Antibody mutations against a bacterial CENP-V/GFA domain-containing protein

The target is a bacterial CENP-V/GFA domain-containing protein, with this sequence: MVEILKSTCHCGAVELALTVPDGLKNPRRCNCSICSRKGAVVASVKLENLEVVKGREFLTEYSFNTHTAKHYFCKVCGIYTHHRRRSDPSEYGVNIACIDGVLIEDYLDVECSDGRNAHPSDI

The starting binder is an antibody Fv, with these heavy and light chains: VH: QITLKESGPTLVKPTQTLTLTCTFSGFSLEKEFGRMSWIRQPPGKALEWLASINRYNLKVNNPSLKSRLTVTKDTSKNQVVLTMTNMDPVDTATYYCARAKLREEGRWTLDVWGQGTLVTVSS VL: DIQMTQSPSSLSTSVGDRVTITCRASQGIKNYLAWYQQKPGKAPKLLIYAADKLESGVASRFSGSGSGTDFTFTISSLQPEDVATYFCQQVFSYPLTFGQGTKLEIK

This is the structural model for those sequences.
Amino acid sequence: MVEILKSTCHCGAVELALTVPDGLKNPRRCNCSICSRKGAVVASVKLENLEVVKGREFLTEYSFNTHTAKHYFCKVCGIYTHHRRRSDPSEYGVNIACIDGVLIEDYLDVECSDGRNAHPSDI
Amino acid sequence: QITLKESGPTLVKPTQTLTLTCTFSGFSLEKEFGRMSWIRQPPGKALEWLASINRYNLKVNNPSLKSRLTVTKDTSKNQVVLTMTNMDPVDTATYYCARAKLREEGRWTLDVWGQGTLVTVSS
Amino acid sequence: DIQMTQSPSSLSTSVGDRVTITCRASQGIKNYLAWYQQKPGKAPKLLIYAADKLESGVASRFSGSGSGTDFTFTISSLQPEDVATYFCQQVFSYPLTFGQGTKLEIK
Repeated sequence: MVEILKSTCHCGAVELALTVPDGLKNPRRCNCSICSRKGAVVASVKLENLEVVKGREFLTEYSFNTHTAKHYFCKVCGIYTHHRRRSDPSEYGVNIACIDGVLIEDYLDVECSDGRNAHPSDI
Repeated sequence: QITLKESGPTLVKPTQTLTLTCTFSGFSLEKEFGRMSWIRQPPGKALEWLASINRYNLKVNNPSLKSRLTVTKDTSKNQVVLTMTNMDPVDTATYYCARAKLREEGRWTLDVWGQGTLVTVSS
Repeated sequence: DIQMTQSPSSLSTSVGDRVTITCRASQGIKNYLAWYQQKPGKAPKLLIYAADKLESGVASRFSGSGSGTDFTFTISSLQPEDVATYFCQQVFSYPLTFGQGTKLEIK
């Protein structure tokens, strides 16, 4: 049975349903400019496997430079919930701290991608 | 060629339960990125979205009808089933199944429709 | 719920004329809008997705424009086979909702 996870921002205005047929894939951090500031552990989810079930009107979008990556935040509480990946636009990165039942202590020792050197124009 | 066909009773009495089956061919819900939707159209009125189900059983129902609606699938038979309880004459409509396809981030559109089946609710 | 209001509710015009149909959303929906054609006795057919993108296999005389709350559907030169009812649909938030439709006829 494929698991469907509930993800919410802090205030509850935004709710996502995440379908994870292989569990949370590739939990990681990234050291690029925006990811360093977000400070989040992210996992990958295909576009079809993320559904905004509540509060799409409360999502604010941020993009920069080439505007390939699109970063989403709750406009009420400021929490980063997900982003459309630059390196693979067929996927979202999702903030795992927003997922019900995730203990962030279990993800302290995750790989850190070198986005700083891979995307030098993204100051 | 993708085809969808609705089948089930054309006459239902008030308070009875309606069960409609959508049989599809030319694609596999298990192998393709998409979802199946049910939509109805009362005579002379606007189309009304009822429910959707994806290949992983993520279900979204119209809130105005959610206690009356059940959507299930049988992928081995290429079928999606709508069950609607406590039928009333106002539920008289043509019922369609349709495939929704993800076009751009979050933009699910109904690209293939069945021919529809008229269901009359009458004593 | 997001209401979609179409105008006009019906339209009668001549072959070769330019046809314009509008759709207004009760709140901003960005470009999360589709247009469908429904001929009498037939299921709807998708024409336009993402407000302005033409579905594959659809004639180039059909087009869409708009963003936010105000959207326009255009037939550049009406053909006899375009007699139908046309619907917009928002796909921005649940419940997904449709406009009431515009019935297009030829004089």

Residues are numbered sequentially along each chain shown, not by an antibody convention. All structures and outcomes here come from computed models of the complex, not from measurements.

The site on the target combines an acidic stretch around Glu48 and Glu51, nonpolar residues such as Val2, Ile4, Pro21 and Leu47, a helical segment carrying Arg56 and Glu57, and a cluster of Lys70, Tyr72, Arg84 and Tyr92 on strands. At the start, heavy Arg55 and Arg35 pair with target Glu48 and Glu51 respectively, while heavy Tyr56 lies against target Val2, Thr19 and Pro21. Each mutant is built on and compared with the baseline, the best design so far.

What does heavy Glu105→Arg do in CDR-H3? It comes out far behind in the prediction. The glutamate forms a salt bridge with target Lys70, hydrogen-bonds to Tyr72 and Tyr92, and rests against Arg84. The mutant yields no reliable model of the complex, plausibly because it puts a positive charge where these basic neighbors call for a negative one.

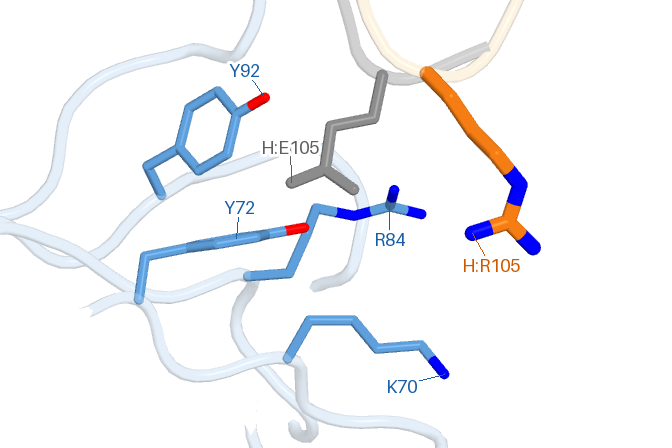
Heavy Glu105→Arg, with the old side chain in gray, the new one in orange, and target Lys70, Tyr72, Arg84 and Tyr92 in blue. Dashes in these pictures mark polar contacts in a single prediction; some don't hold up in repeat predictions, and the text doesn't count them.

How does heavy Asn54→Gln fare in CDR-H2? The calculation strongly disfavors it. The asparagine only grazes target Thr19, yet lengthening it by a methylene group leaves the antibody's placement uncertain. So faint a contact does not explain the result, though the loop may need the shorter amide to hold its shape.

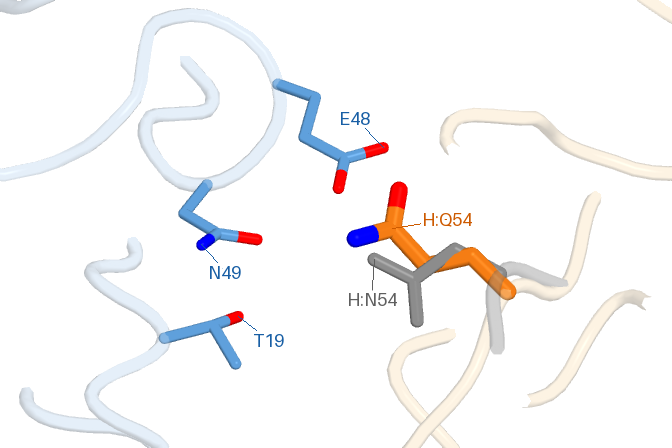
Heavy Asn54→Gln, laid onto the baseline's pose, with target Thr19, Glu48 and Asn49.

What follows from light Tyr94→His in CDR-L3? The mutant underperforms in silico. Tyrosine packs against target Glu51 and hydrogen-bonds to it. Histidine does the same and adds hydrogen bonds to the backbone of target Val52 and Val53, while light Ser93 gains a hydrogen bond to target Glu57. These contacts do not account for the decline, a reminder that extra hydrogen bonds need not improve a design.

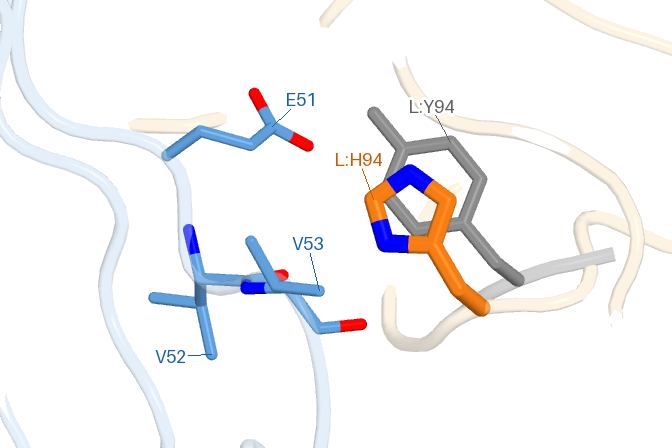
Light Tyr94→His beside target Glu51, Val52 and Val53.

What if heavy Phe33→Ala in CDR-H1 is combined with heavy Arg103→Met in CDR-H3? The pair comes out ahead in the prediction and becomes the baseline. Alanine touches target Glu48 just as phenylalanine does, so that contact needs no ring. Neither arginine nor methionine at heavy position 103 engages the target steadily. Less crowding or a change within CDR-H3 might contribute, but neither mutation can be credited alone.

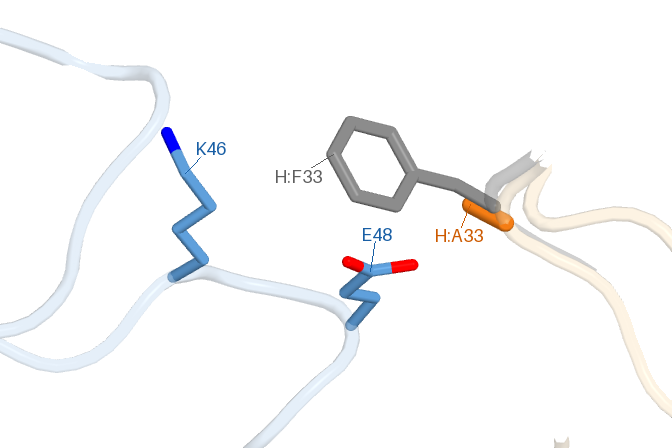
Heavy Phe33→Ala near target Lys46 and Glu48.

How do heavy Leu58→Phe in CDR-H2 and light Phe92→Val in CDR-L3 perform together? They are expected to hurt badly, and both are dropped. In the baseline, the leucine sits against target Ile4, Ala17 and Glu51. The phenylalanine covers target Arg56 and Glu57, and its backbone hydrogen-bonds to Arg56. The mutant has no dependable bound arrangement. Valine may cover too little surface, or the new ring may fit poorly, but the effects cannot be separated.

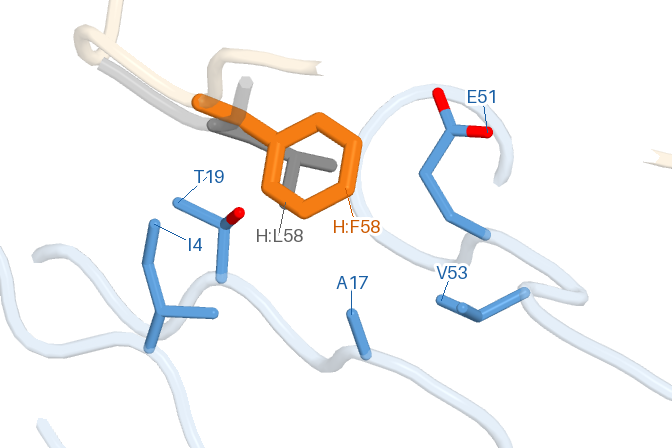
Heavy Leu58→Phe with target Ile4, Ala17, Thr19, Glu51 and Val53.

Where does light Tyr94→Lys leave the design? It falls behind the baseline in the prediction. Lysine makes a salt bridge with target Glu51 and a hydrogen bond to the Val52 backbone, but gives up the tyrosine's packing, which in this baseline involves both Glu51 and Val53. A complementary charge apparently cannot replace the particular fit of tyrosine's ring and hydroxyl.

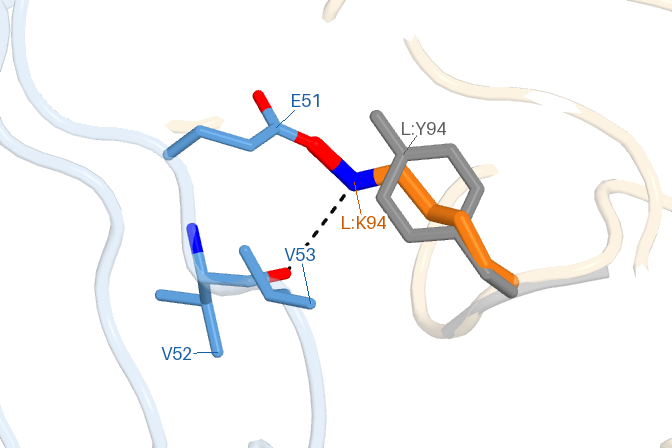
Light Tyr94→Lys alongside target Glu51, Val52 and Val53.

What is the effect of heavy Glu105→Thr? It underperforms by a wide margin in silico, with no trustworthy complex to inspect. The baseline glutamate now forms its salt bridge with target Arg84 and still hydrogen-bonds to Tyr72 and Tyr92. Threonine is short and neutral. Taken with the arginine mutant, this suggests that the cluster needs a negative charge with enough reach, and that merely avoiding repulsion is insufficient.

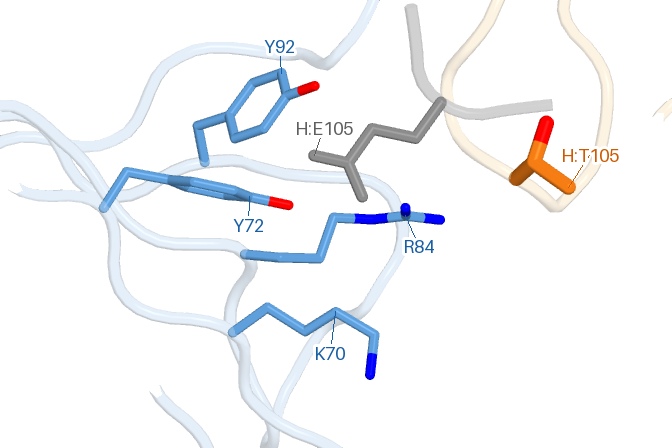
Heavy Glu105→Thr among target Lys70, Tyr72, Arg84 and Tyr92.

What happens with heavy Arg35→Glu in CDR-H1 plus light Phe92→Asp? The combination is heavily disfavored by the calculation, and its position on the target is unresolved. The heavy mutation turns the salt-bridge partner of target Glu51 into a like charge. The light mutation removes the ring lying on target Arg56 and Glu57 and brings an acid near both. Repulsion and lost packing are reasonable suspects, though the share of each mutation is unknown.

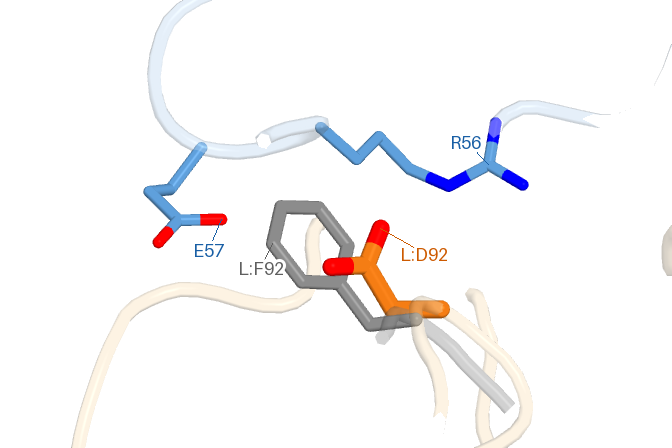
Light Phe92→Asp, superimposed on the baseline's pose, with target Arg56 and Glu57.

How does heavy Gly34→Ile in CDR-H1 compare? It outperforms the baseline in silico and is carried forward. Neither residue makes lasting contact with the target, and heavy Leu58 even loses its contact with target Ala17, so the interface offers no direct explanation. Replacing flexible glycine with a branched, nonpolar residue may steady the segment that carries heavy Arg35.

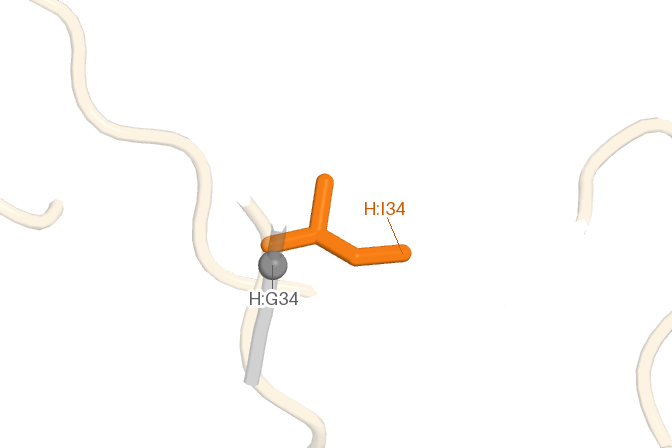
Heavy Gly34→Ile, with no target residue close enough to be drawn.

What comes of light Tyr32→Glu in CDR-L1? This mutation is expected to hurt. Tyrosine's packing against target Arg56 gives way to a salt bridge, and light Lys30 gains a salt bridge with target Glu61. However, Lys30 also comes near the like charge of Arg56, and light Phe92 loses its backbone hydrogen bond to that arginine. The new charge pairs seem not to repay these costs.

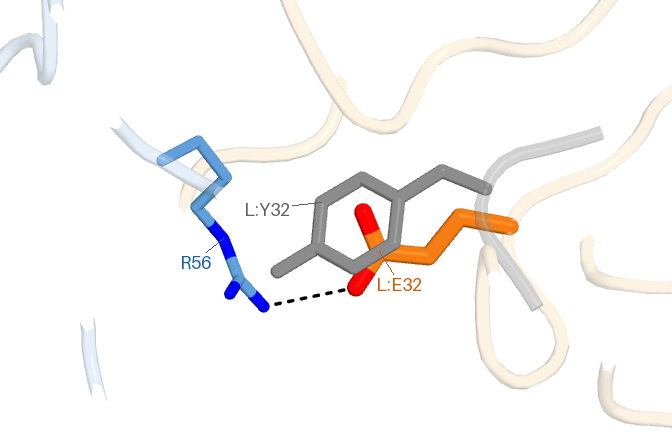
Light Tyr32→Glu next to target Arg56.

And what about light Tyr94→Leu? It is disfavored by the calculation. Leucine's side chain cannot hydrogen-bond to target Glu51, and it only brushes Glu51 and Val53 where tyrosine packs against them. Since histidine and lysine also trail, the position probably prefers tyrosine's specific combination of length, flat surface and polar tip.

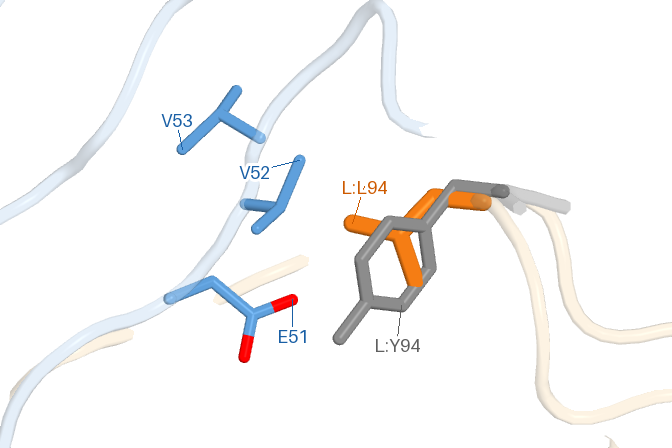
Light Tyr94→Leu with target Glu51, Val52 and Val53.

How does the design respond to heavy Leu58→Trp? The calculation favors this mutant, which becomes the baseline. Tryptophan rests on target Ile4 and Glu51, as leucine does. Elsewhere, light Tyr32 gains a hydrogen bond to target Arg56, while light Tyr94 loses its packing on target Val53. The broad indole ring may cover the same patch more fully. Phenylalanine here is tested only alongside a light-chain mutation, so its result does not contradict that reading.

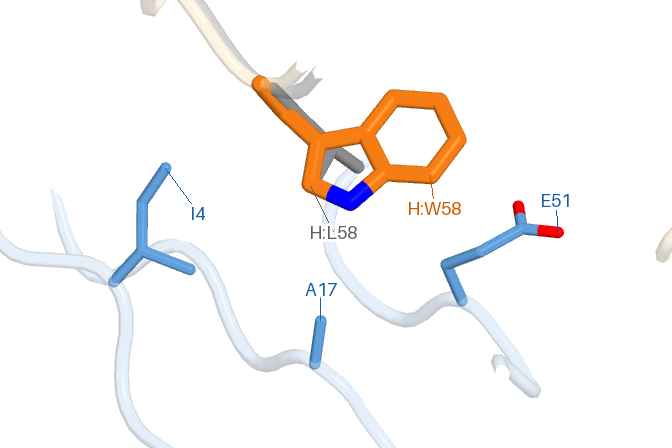
Heavy Leu58→Trp beside target Ile4, Ala17 and Glu51.

What does heavy Leu102→Gly bring about in CDR-H3? The mutant lands far behind in the prediction. Leucine nestles against target Leu47 and Glu48, whereas glycine makes no steady contact. Heavy Tyr56 picks up packing on target Asn49, but heavy Glu105 loses its hydrogen bond to target Tyr92. The leucine may therefore both cover nonpolar surface and help position the rest of its loop.

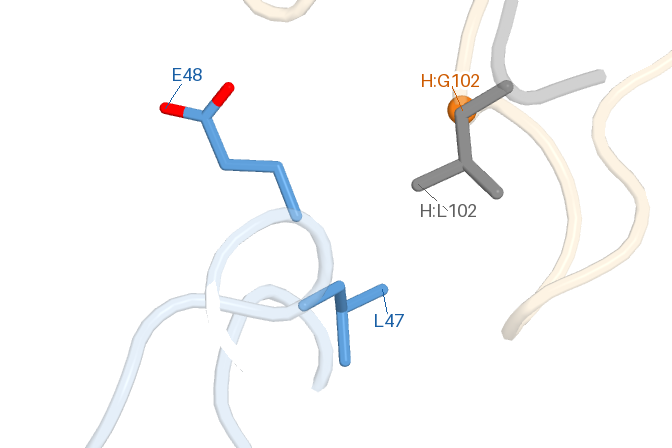
Heavy Leu102→Gly near target Leu47 and Glu48.

How does heavy Leu102→Arg turn out? It underperforms in silico, though less severely than glycine. Arginine keeps the contact with target Leu47, presumably through its hydrocarbon stem, but loses the packing on Glu48 and forms no salt bridge with it. A nearby acid is evidently not reason enough to replace a nonpolar side chain with a basic one.

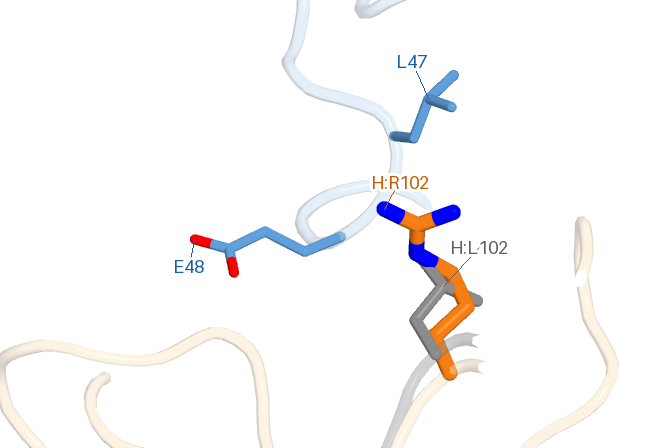
Heavy Leu102→Arg with target Leu47 and Glu48.

What is the result of heavy Asn57→Tyr in CDR-H2? It is expected to hurt. Asparagine has only a glancing contact with target Ile4, while tyrosine reaches target Met1. Chain ends are often mobile, so packing there may be worth little, but the contacts alone do not explain the setback.

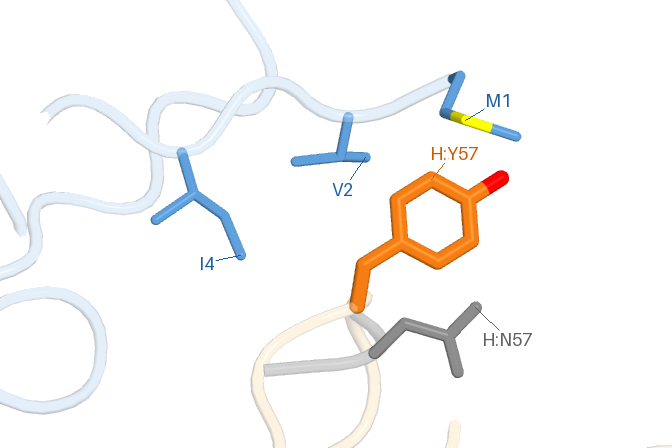
Heavy Asn57→Tyr alongside target Met1, Val2 and Ile4.

Where does heavy Glu32→Asp in CDR-H1 stand? It comes out about level in the prediction, and the baseline is retained. Glutamate scarcely meets target Glu48. Aspartate packs against it and forms a salt bridge with target Lys46, but also brings its negative charge close to that of Glu48. Attraction and repulsion may roughly cancel.

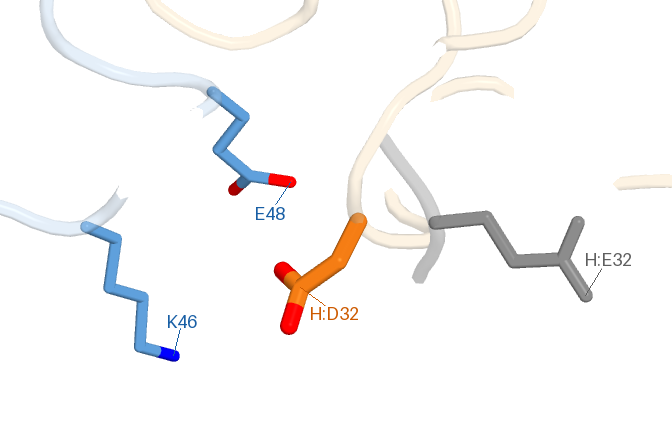
Heavy Glu32→Asp beside target Lys46 and Glu48.

The best design overall carries heavy Phe33→Ala, Gly34→Ile, Leu58→Trp and Arg103→Met, with the light chain unchanged. It comes out far ahead of the start in the prediction, and its interface is modelled with confidence.

Its sequence is: VH: QITLKESGPTLVKPTQTLTLTCTFSGFSLEKEAIRMSWIRQPPGKALEWLASINRYNWKVNNPSLKSRLTVTKDTSKNQVVLTMTNMDPVDTATYYCARAKLMEEGRWTLDVWGQGTLVTVSS VL: DIQMTQSPSSLSTSVGDRVTITCRASQGIKNYLAWYQQKPGKAPKLLIYAADKLESGVASRFSGSGSGTDFTFTISSLQPEDVATYFCQQVFSYPLTFGQGTKLEIK

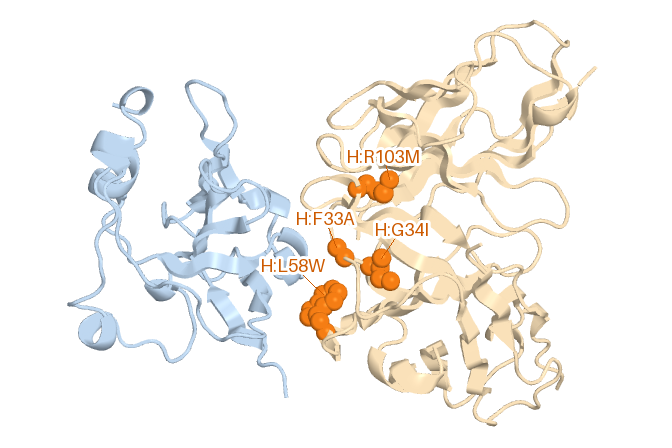
The whole final complex, with the target in pale blue, the binder in pale orange, and side chains that differ from the start as orange spheres.

What, then, does this target want from a binder? The predictions favor glutamate at heavy 105 for the target's cluster of basic residues and tyrosines, and nonpolar leucine at heavy 102 against target Leu47 and Glu48. The best model also retains heavy Arg35 and Arg55 opposite target Glu51 and Glu48. Aromatic side chains supply much of the remaining interface: heavy Trp58 on target Ile4 and Glu51, heavy Tyr56 on target Val2, Thr19 and Pro21, heavy Trp108 on target Glu48, light Tyr32 and Phe92 around target Arg56, and light Tyr94 at target Glu51. In supporting roles, the calculation prefers heavy Ile34, Asn54 and Asn57, with heavy Ala33 and Met103 favored as a pair.

The predictions argue against removing the acid at heavy 105, stripping or charging the side chain at heavy 102, and enlarging the asparagines at heavy 54 and 57. They also favor keeping the tyrosines at light 32 and 94, even when a replacement offers a new salt bridge.